Mutating a nanobody against a corrinoid adenosyltransferase

The site on this corrinoid adenosyltransferase from Bacteriovoracales posed a problem of mixed chemistry. Helices rich in charged side chains lay beside a loop bearing proline, leucines and aromatic rings. A binder covering such a surface has to fit the nonpolar groups while compensating the polar ones for the water they lose.

Target sequence: MAKSKVYTRSGDKGQTGLVGGSRISKGSDLIDLYGEVDELNSHLGVATTLINDKALLEDLHTIQVKLFDLGSNLACEVEKRLQFKLPQLSKQDVDWLEQKIDKLDTELEPLKYFVLPGGSQACAVLHVCRTVCRRVERKMVAHLAVEDTPESSREYINRLSDYFFVLSRYINKVEGKAEIYWVPKKD

Starting binder, a nanobody of 120 residues: EVQLLESGGGEVQPGGSLRLSCAASGFTFSDYAFSWYRQAPGKQREWVSVINRGGLSGYAESVKGRFTISRDNAKNTLYLQMSSLRAEDTAVYYCARADRTTLGYFISSWGQGTLVTVKP

Predicted complex (target, then binder):
């Protein structure tokens, strides 16, 4: 039901008319990209089951809503995004992530070494979220023309991977788990 | 070349106060975050406080409510106001410059340190 209403052939502007060629690959890439955002949101759902702090949960649920908004726009023709009045990401959403990152950073010492994923279960899942988020960004860059890219969405996804990294460190700290560092061998 | 020079250390009685300064040169001060660290005799260096480019600050639990980090971008100077000092605050205090990366803040430069001694 929602798939047929949200995912239409006009979301790619001119790309829906190129069935049977290299533009079919573009259509397949957009379906794949929507699915990647859905997967990211699903991993974030797992993270929310492992986190007990109510303020963090509110933040994560806000992010899940924004990811759903993004997925809906990716699966929709550009002119139909406005016609359907789909919610749009904006600069304020990116600013919001930056403010959350800055606040979390004040609770964390600067790093001397790169961090390996691990520690608490929530931290580990947030690292999965981070890496899937980075894959979403790479696919958006590879497959979306500028005119088809939802406003602020690349910036949001980029910043969101930073948020997951910082949050993963914070979660280990509050759960009393040591960070795991990659320390280069001497000699 | 990046230089960080701490000053303001000295001897103080328990309950006393000191203000440490870190003069920075060789880079655009306002582009960076900064931290204070300390190292007590025979112990590992430990994080004390951080301040980001916009002045938002954070503290280790052991110093919350007693220490205040601040920055003056016009003077290229980082400060640590220490109050209610205790014997366990005796250490060499270091300022450090931190670079913001996609993986968070990383320490990129250290000062030489200034000694704070809280007499028993």
């Amino acid at each position: 039901m929602a798939k047929s209403k949200v995912y239409t052939r006009s979301g790619d502007k001119g790309q829906t008319g190129l069935v049977g060629g290299s533009r079919i690959s573009k259509g397949s890439d957009l379906i794949d990209l929507y699915g990647e955002v859905d997967e990211l949101n699903s991993h974030l759902g797992v993270a929310t089951t492992l986190i007990n702090d109510k303020a963090l949960l509110e933040d994560l649920h806000t992010i899940q809503v924004k990811l759903f908004d993004l997925g809906s726009n990716l699966a929709c023709e550009v002119e139909k995004r406005l016609q359907f009045k789909l919610p749009q990401l904006s600069k304020q959403d990116v600013d919001w992530l930056e403010q959350k990152i800055d606040k979390l950073d004040t609770e964390l010492e600067p790093l001397k070494y790169f961090v390996l994923p691990g520690g608490s279960q929530a931290c580990a899942v947030l690292h999965v979220c981070r890496t899937v988020c980075r894959r979403v960004e790479r696919k958006m860059v590879a497959h979306l023309a500028v005119e088809d890219t939802p406003e602020s969405s690349r910036e949001y996804i980029n910043r969101l991977s930073d948020y997951f990294f910082v949050l993963s460190r914070y979660i280990n700290k509050v759960e009393g788990k040591a960070e795991i560092y990659w320390v280069p061998k001497k000699d | 070349e990046v230089q960080l020079l701490e000053s303001g250390g000295g001897e103080v009685q328990p309950g006393g106060s000191l203000r440490l300064s870190c003069a920075a040169s060789g880079f655009t001060f306002s582009d960076y975050a900064f931290s204070w660290y300390r190292q007590a005799p025979g112990k590992q260096r430990e994080w004390v406080s951080v301040i980001n480019r916009g002045g938002l600050s954070g503290y280790a639990e052991s110093v919350k409510g007693r220490f205040t980090i601040s920055r003056d971008n016009a003077k290229n100077t980082l400060y640590l106001q220490m109050s209610s000092l205790r014997a366990e605050d005796t250490a060499v205090y270091y300022c450090a410059r931190a670079d913001r990366t996609t993986l968070g803040y990383f320490i990129s430069s250290w000062g030489q340190g200034t000694l704070v001694t809280v007499k028993p």

Residues are numbered sequentially along each chain, not by an antibody scheme. Every structure here, and every gain, loss or lack of change in binding, was computed rather than measured.

In the starting model, the binder's third complementarity-determining region (CDR3) ran along the target loop. Binder Tyr105 and Ile107 formed backbone hydrogen bonds with target Leu111, binder Leu103 and Phe106 lay against target Phe114, and binder Arg100 formed a salt bridge with target Asp105. The binder's CDR2 rested on the target helix around Thr106. Each candidate was made from, and compared with, the best design so far, called the parent sequence.

The first candidate carried Gly58Asp in CDR2, and its predicted interaction with the target suffered greatly. Gly58 had only grazed target Thr106, and with aspartate there the binder could not be placed reliably. A side chain may not have fitted, or the backbone may have needed a conformation that glycine adopts most easily.

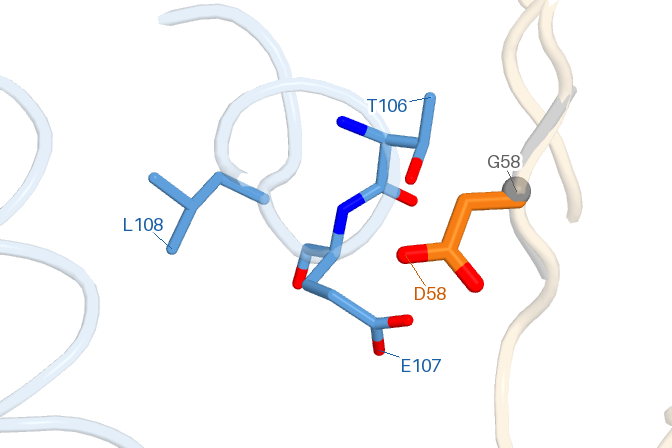
Gly58Asp is laid onto the parent's pose near target Thr106, Glu107 and Leu108, with the old side chain gray, the new one orange and target residues blue. Each close-up shows one of several predicted models, with close polar atoms joined by dashes; the discussion ignores those that don't recur across predictions.

The modeled complex suggested that Thr102His in CDR3 tightened binding greatly relative to the parent sequence. Threonine had made glancing contact with target Asp162, whereas histidine also brushed target Arg134 and Phe165, and binder Val50 settled against target Pro110. An imidazole ring reaches farther than threonine and can donate or accept hydrogen bonds, which may have suited this partly charged, partly aromatic patch, although such light contacts hardly explained the size of the gain. The mutation was carried forward.

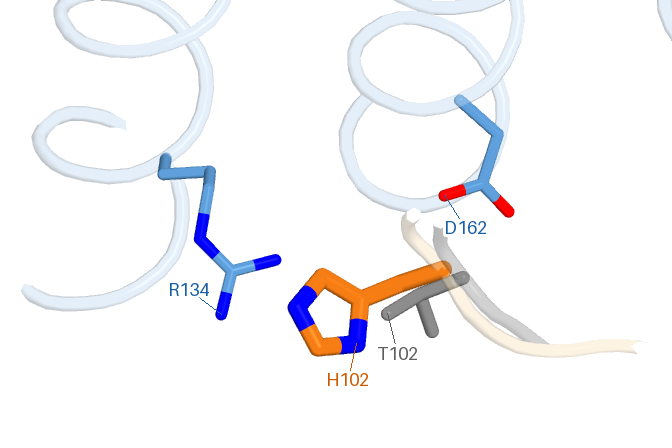
Thr102His is shown with target Arg134 and Asp162.

Leu56Phe in CDR2 was classified by the prediction as strongly affinity-reducing. Leucine had rested against Asp102 and Thr106 on the target helix, but the mutant had no dependable bound position. Both side chains are hydrophobic, so the larger, rigid ring was probably the wrong shape for that surface.

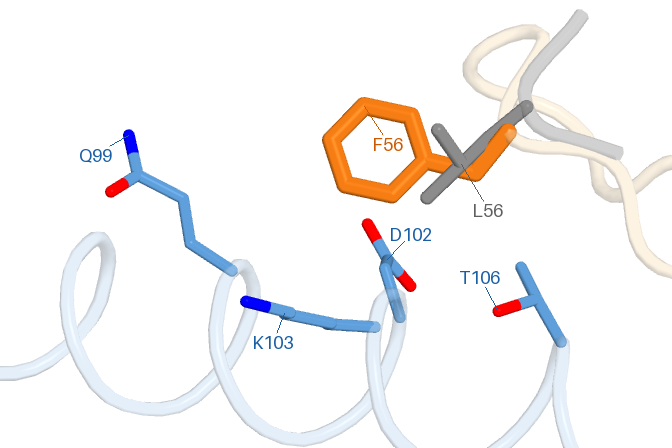
Leu56Phe is shown with target Gln99, Asp102, Lys103 and Thr106.

With Phe106Ala in CDR3, the computed interaction with the target suffered badly. The phenylalanine had spread across target Leu111, Lys112, Tyr113 and Phe114, and without it no convincing complex emerged. A methyl group covers little of that area, which suggested that the ring was an anchor.

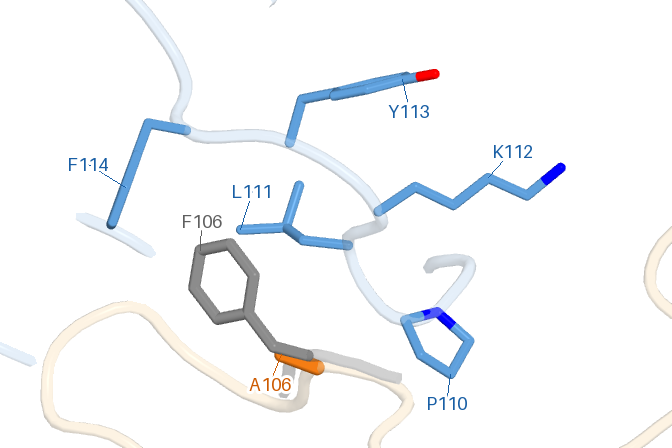
Phe106Ala is shown beside the target loop from Pro110 to Phe114.

Modeling suggested that Tyr105Leu in CDR3 tightened binding. Tyrosine had lain against target Asp105 and Pro110. Leucine gave up the aspartate contact but kept both the proline contact and the backbone hydrogen bond to target Leu111. A smaller nonpolar side chain may have covered the proline ring without crowding the nearby carboxylate. This candidate, carrying Thr102His/Tyr105Leu, became the parent sequence.

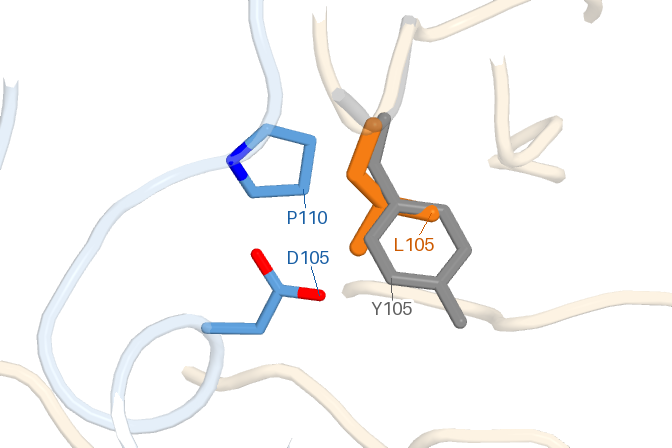
Tyr105Leu is shown with target Asp105 and Pro110.

At the same position, Leu105Arg was predicted to be affinity-reducing. Arginine kept the backbone bond to target Leu111, formed a salt bridge with target Asp105, and hydrogen-bonded to the backbone of target Asp105 and Leu108. However, target Pro110 lost its packing with this position and with binder Trp47 and Val50, as well as its backbone hydrogen bond from binder Tyr37. The new polar bonds, which must compete with water, apparently did not repay the loss around the proline.

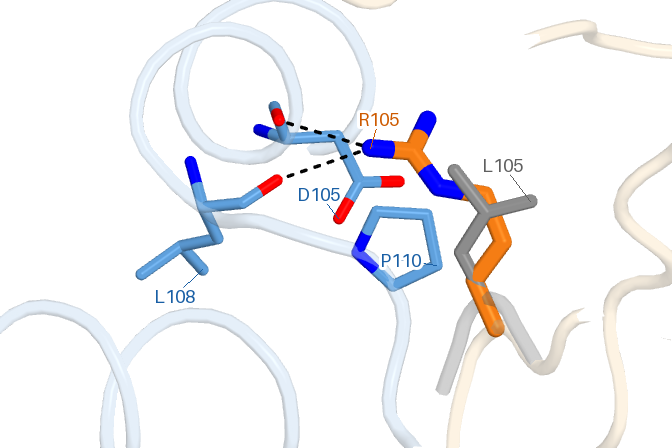
Leu105Arg is shown with target Asp105, Leu108 and Pro110.

The predicted interaction between the target and the Ser57Ala variant was essentially unaffected. At this CDR2 position, serine and alanine both merely skimmed target Thr106, so the hydroxyl seemed to contribute little. The parent sequence kept its serine.

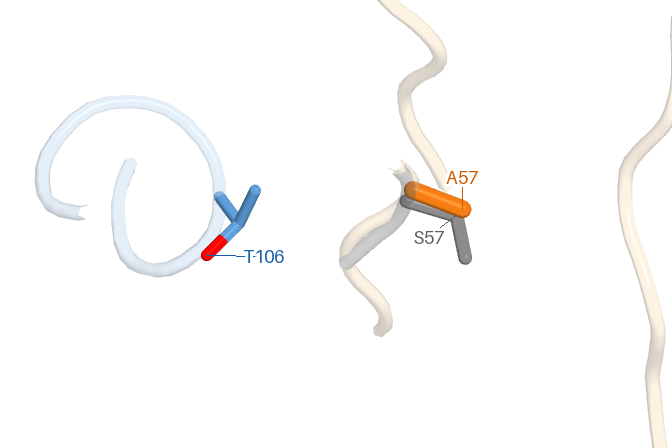
Ser57Ala is shown with target Thr106.

The modeled complex suggested that Ser57Lys did not appreciably change binding. Lysine made the same marginal contact with target Thr106, and its long, charged side chain probably stayed in solvent. It was not carried forward.

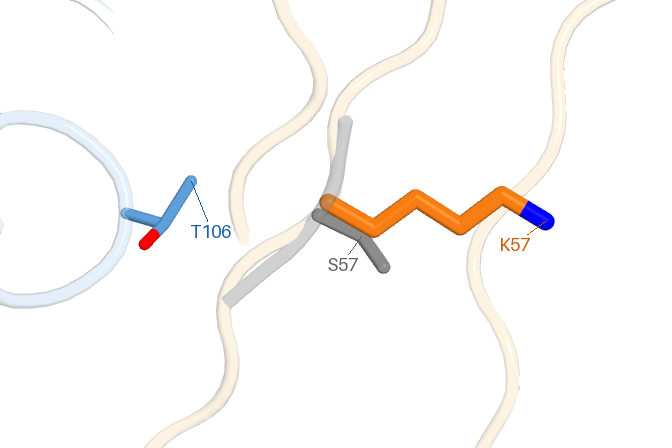
Ser57Lys is shown with target Thr106.

Gly104Asn in CDR3 was computed to be strongly affinity-reducing. Glycine had sat just within reach of target Leu111 and Phe165, and with asparagine the binder's placement became uncertain. A glycine with little contact can still matter, perhaps here by letting the loop turn close to the target.

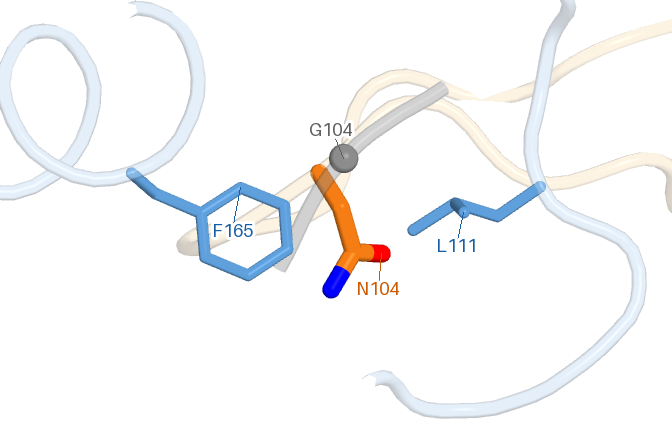
Gly104Asn is shown with target Leu111 and Phe165.

For Ile107Ala in CDR3, the modeled interaction suffered. Alanine preserved the backbone hydrogen bond to target Leu111 but lost the packing that isoleucine had made against target Pro110. This separated the residue's two roles and implied that the side chain contributed in its own right.

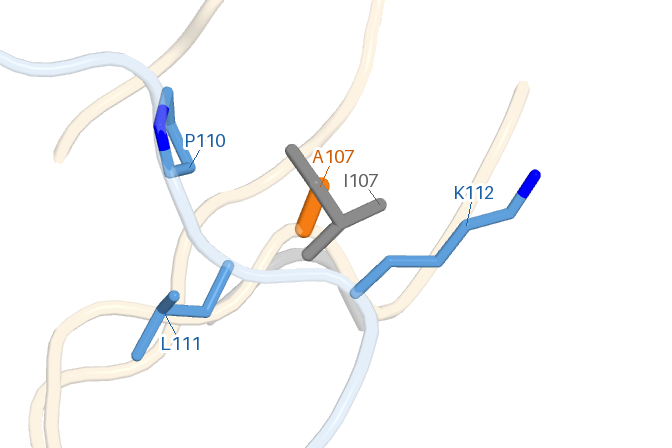
Ile107Ala is shown with target Pro110, Leu111 and Lys112.

The model indicated that Leu105Val loosened binding relative to the parent sequence. Valine still met target Pro110 and kept the backbone bond to target Leu111, but binder Val50 lost contact with the proline. Being shorter and branched next to the backbone, valine may have altered how the surrounding residues fitted together.

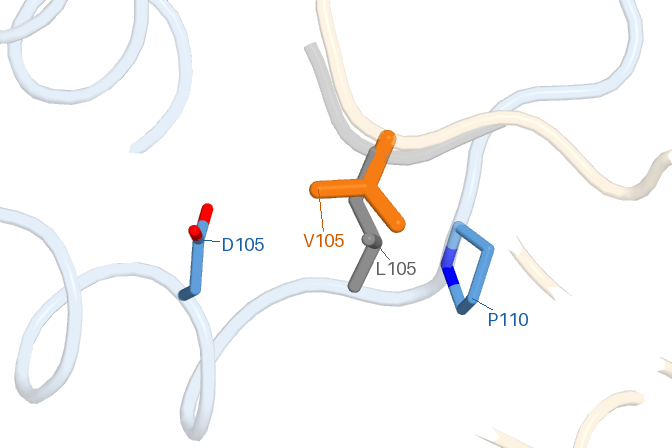
Leu105Val is shown with target Asp105 and Pro110.

The prediction classed Ile107Tyr as strongly affinity-reducing. Where isoleucine had packed against target Pro110 and bonded to the backbone of target Leu111, tyrosine left no trustworthy arrangement to inspect. Together with the alanine result, this suggested a space sized for a medium aliphatic side chain.

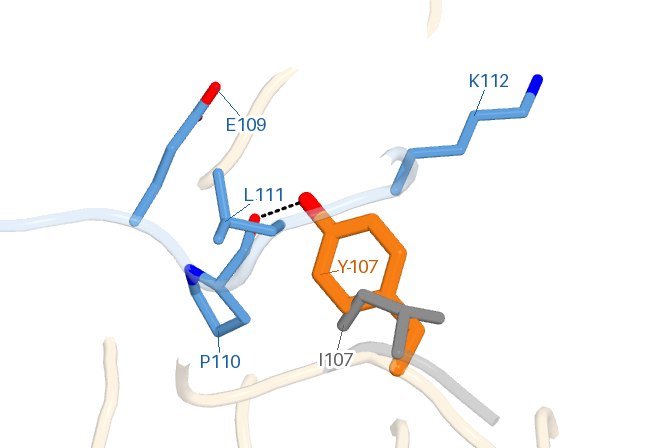
Ile107Tyr is shown beside the target loop from Glu109 to Lys112.

With Val50Ile in CDR2, the computed interaction was about the same. Isoleucine kept valine's contact with target Pro110 and also reached target Thr106, while binder Trp47 slipped off the proline. The gain and the loss may have cancelled, and the parent sequence retained valine.

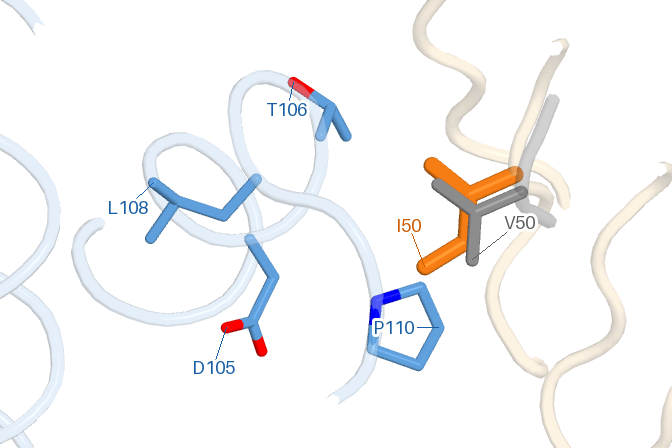
Val50Ile is shown with target Asp105, Thr106, Leu108 and Pro110.

Modeling suggested that Ser57Thr loosened binding. Threonine brushed target Thr106 just as serine had, so the contacts did not explain the result. Since alanine and lysine were tolerated, branching beside the backbone was a more plausible cause than size.

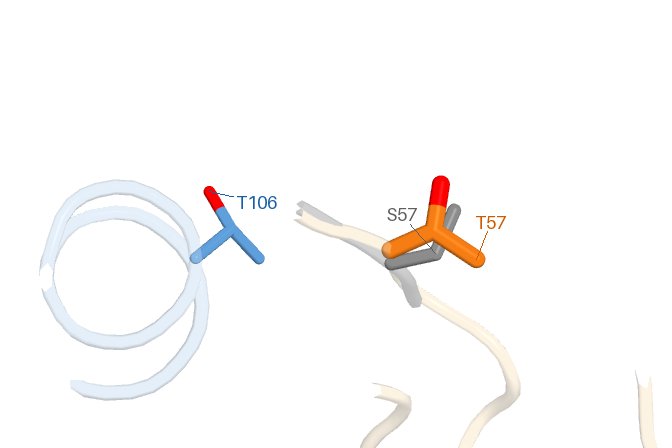
Ser57Thr is shown with target Thr106.

Arg100Gly in CDR3 was predicted to be strongly affinity-reducing. The salt bridge to target Asp105 disappeared, glycine made no lasting contact in its place, and binder Trp47 lost its packing against target Pro110. The charge pair was probably important, although the added flexibility of glycine could also have unsettled the loop.

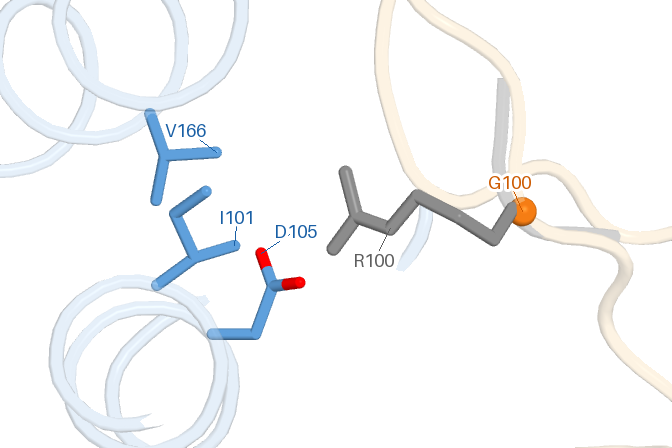
Arg100Gly is shown with target Ile101, Asp105 and Val166.

The predicted interaction between the target and the Gly58Ser variant suffered greatly. Glycine's faint contact with target Thr106 gave way to a complex that could not be modeled with confidence. Because small, neutral serine fared as poorly as aspartate, charge was an unlikely explanation, and the position seemed to need glycine itself.

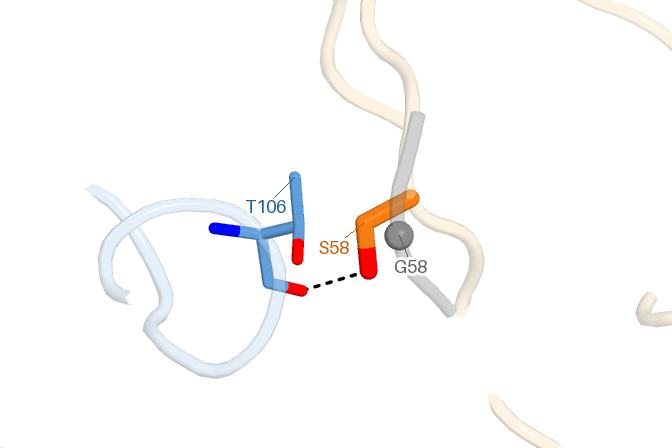
Gly58Ser is shown with target Thr106.

The modeled complex suggested that Val50Phe loosened binding. The ring kept contact with target Pro110 and reached target Asp105, and binder His102 gained a hydrogen bond to target Arg134. Meanwhile, binder Tyr37 lost its hydrogen bond to the proline's backbone, binder Leu105 came off the proline, and binder Trp47 parted from target Leu108. A position that accepted isoleucine apparently could not hold phenylalanine without displacing its neighbors.

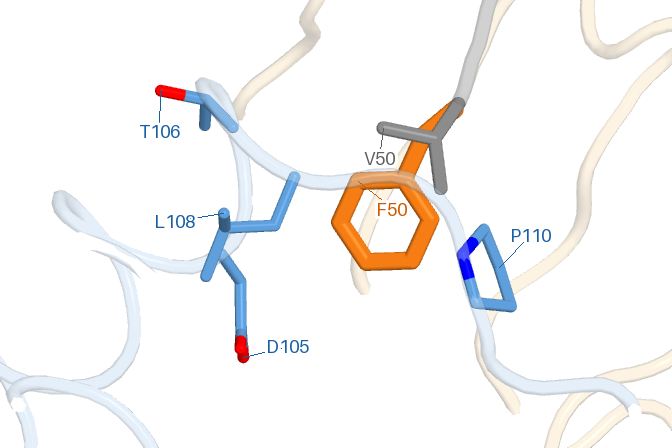
Val50Phe is shown with target Asp105, Thr106, Leu108 and Pro110.

Leu105Asn was computed to be strongly affinity-reducing. Asparagine kept the contact with target Pro110 and the backbone bond to target Leu111, and added a hydrogen bond to target Asp105, but binder Val50 lost the proline. As with arginine, a polar bond to the aspartate seemed a poor substitute for leucine's nonpolar fit.

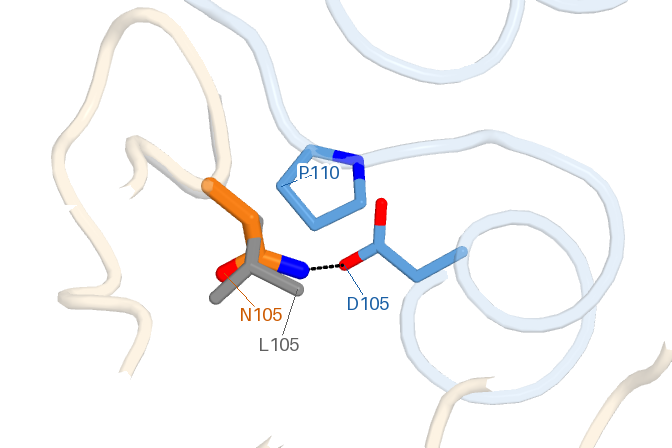
Leu105Asn is shown with target Asp105 and Pro110.

The best design overall carried Thr102His/Tyr105Leu and was predicted to bind far better than the starting nanobody. Its interface was modeled with moderate confidence, and in that final model binder His102 formed a hydrogen bond with target Asp162.

Final sequence: EVQLLESGGGEVQPGGSLRLSCAASGFTFSDYAFSWYRQAPGKQREWVSVINRGGLSGYAESVKGRFTISRDNAKNTLYLQMSSLRAEDTAVYYCARADRTHLGLFISSWGQGTLVTVKP

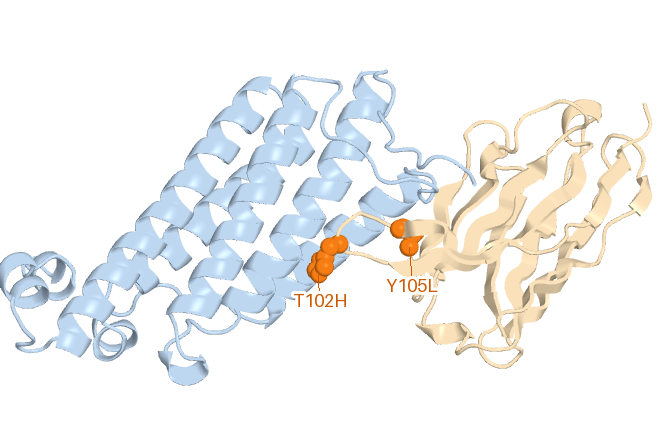
The whole final complex is shown with the target pale blue, the binder pale orange, and the side chains introduced by Thr102His/Tyr105Leu as orange spheres.

The predictions favored a binder that surrounded target Pro110 with well-fitted nonpolar side chains: leucine at binder position 105, isoleucine at 107 and valine or isoleucine at 50, supported by framework Tyr37 and Trp47. Binder positions 105 and 107 also paired their backbones with target Leu111. Around this core, the predictions favored binder Phe106 across the target loop, Arg100 opposite target Asp105, His102 near target Asp162, and Leu56 against the target helix.

They disfavored replacing binder Gly58 or Gly104, putting aromatic rings at binder positions 50, 56 or 107, and shortening the side chains at 100, 106 or 107. Binder position 57 tolerated alanine and lysine but not threonine. At binder position 105, valine was a poorer fit than leucine, and polar side chains lowered predicted affinity even when they formed new bonds to the target.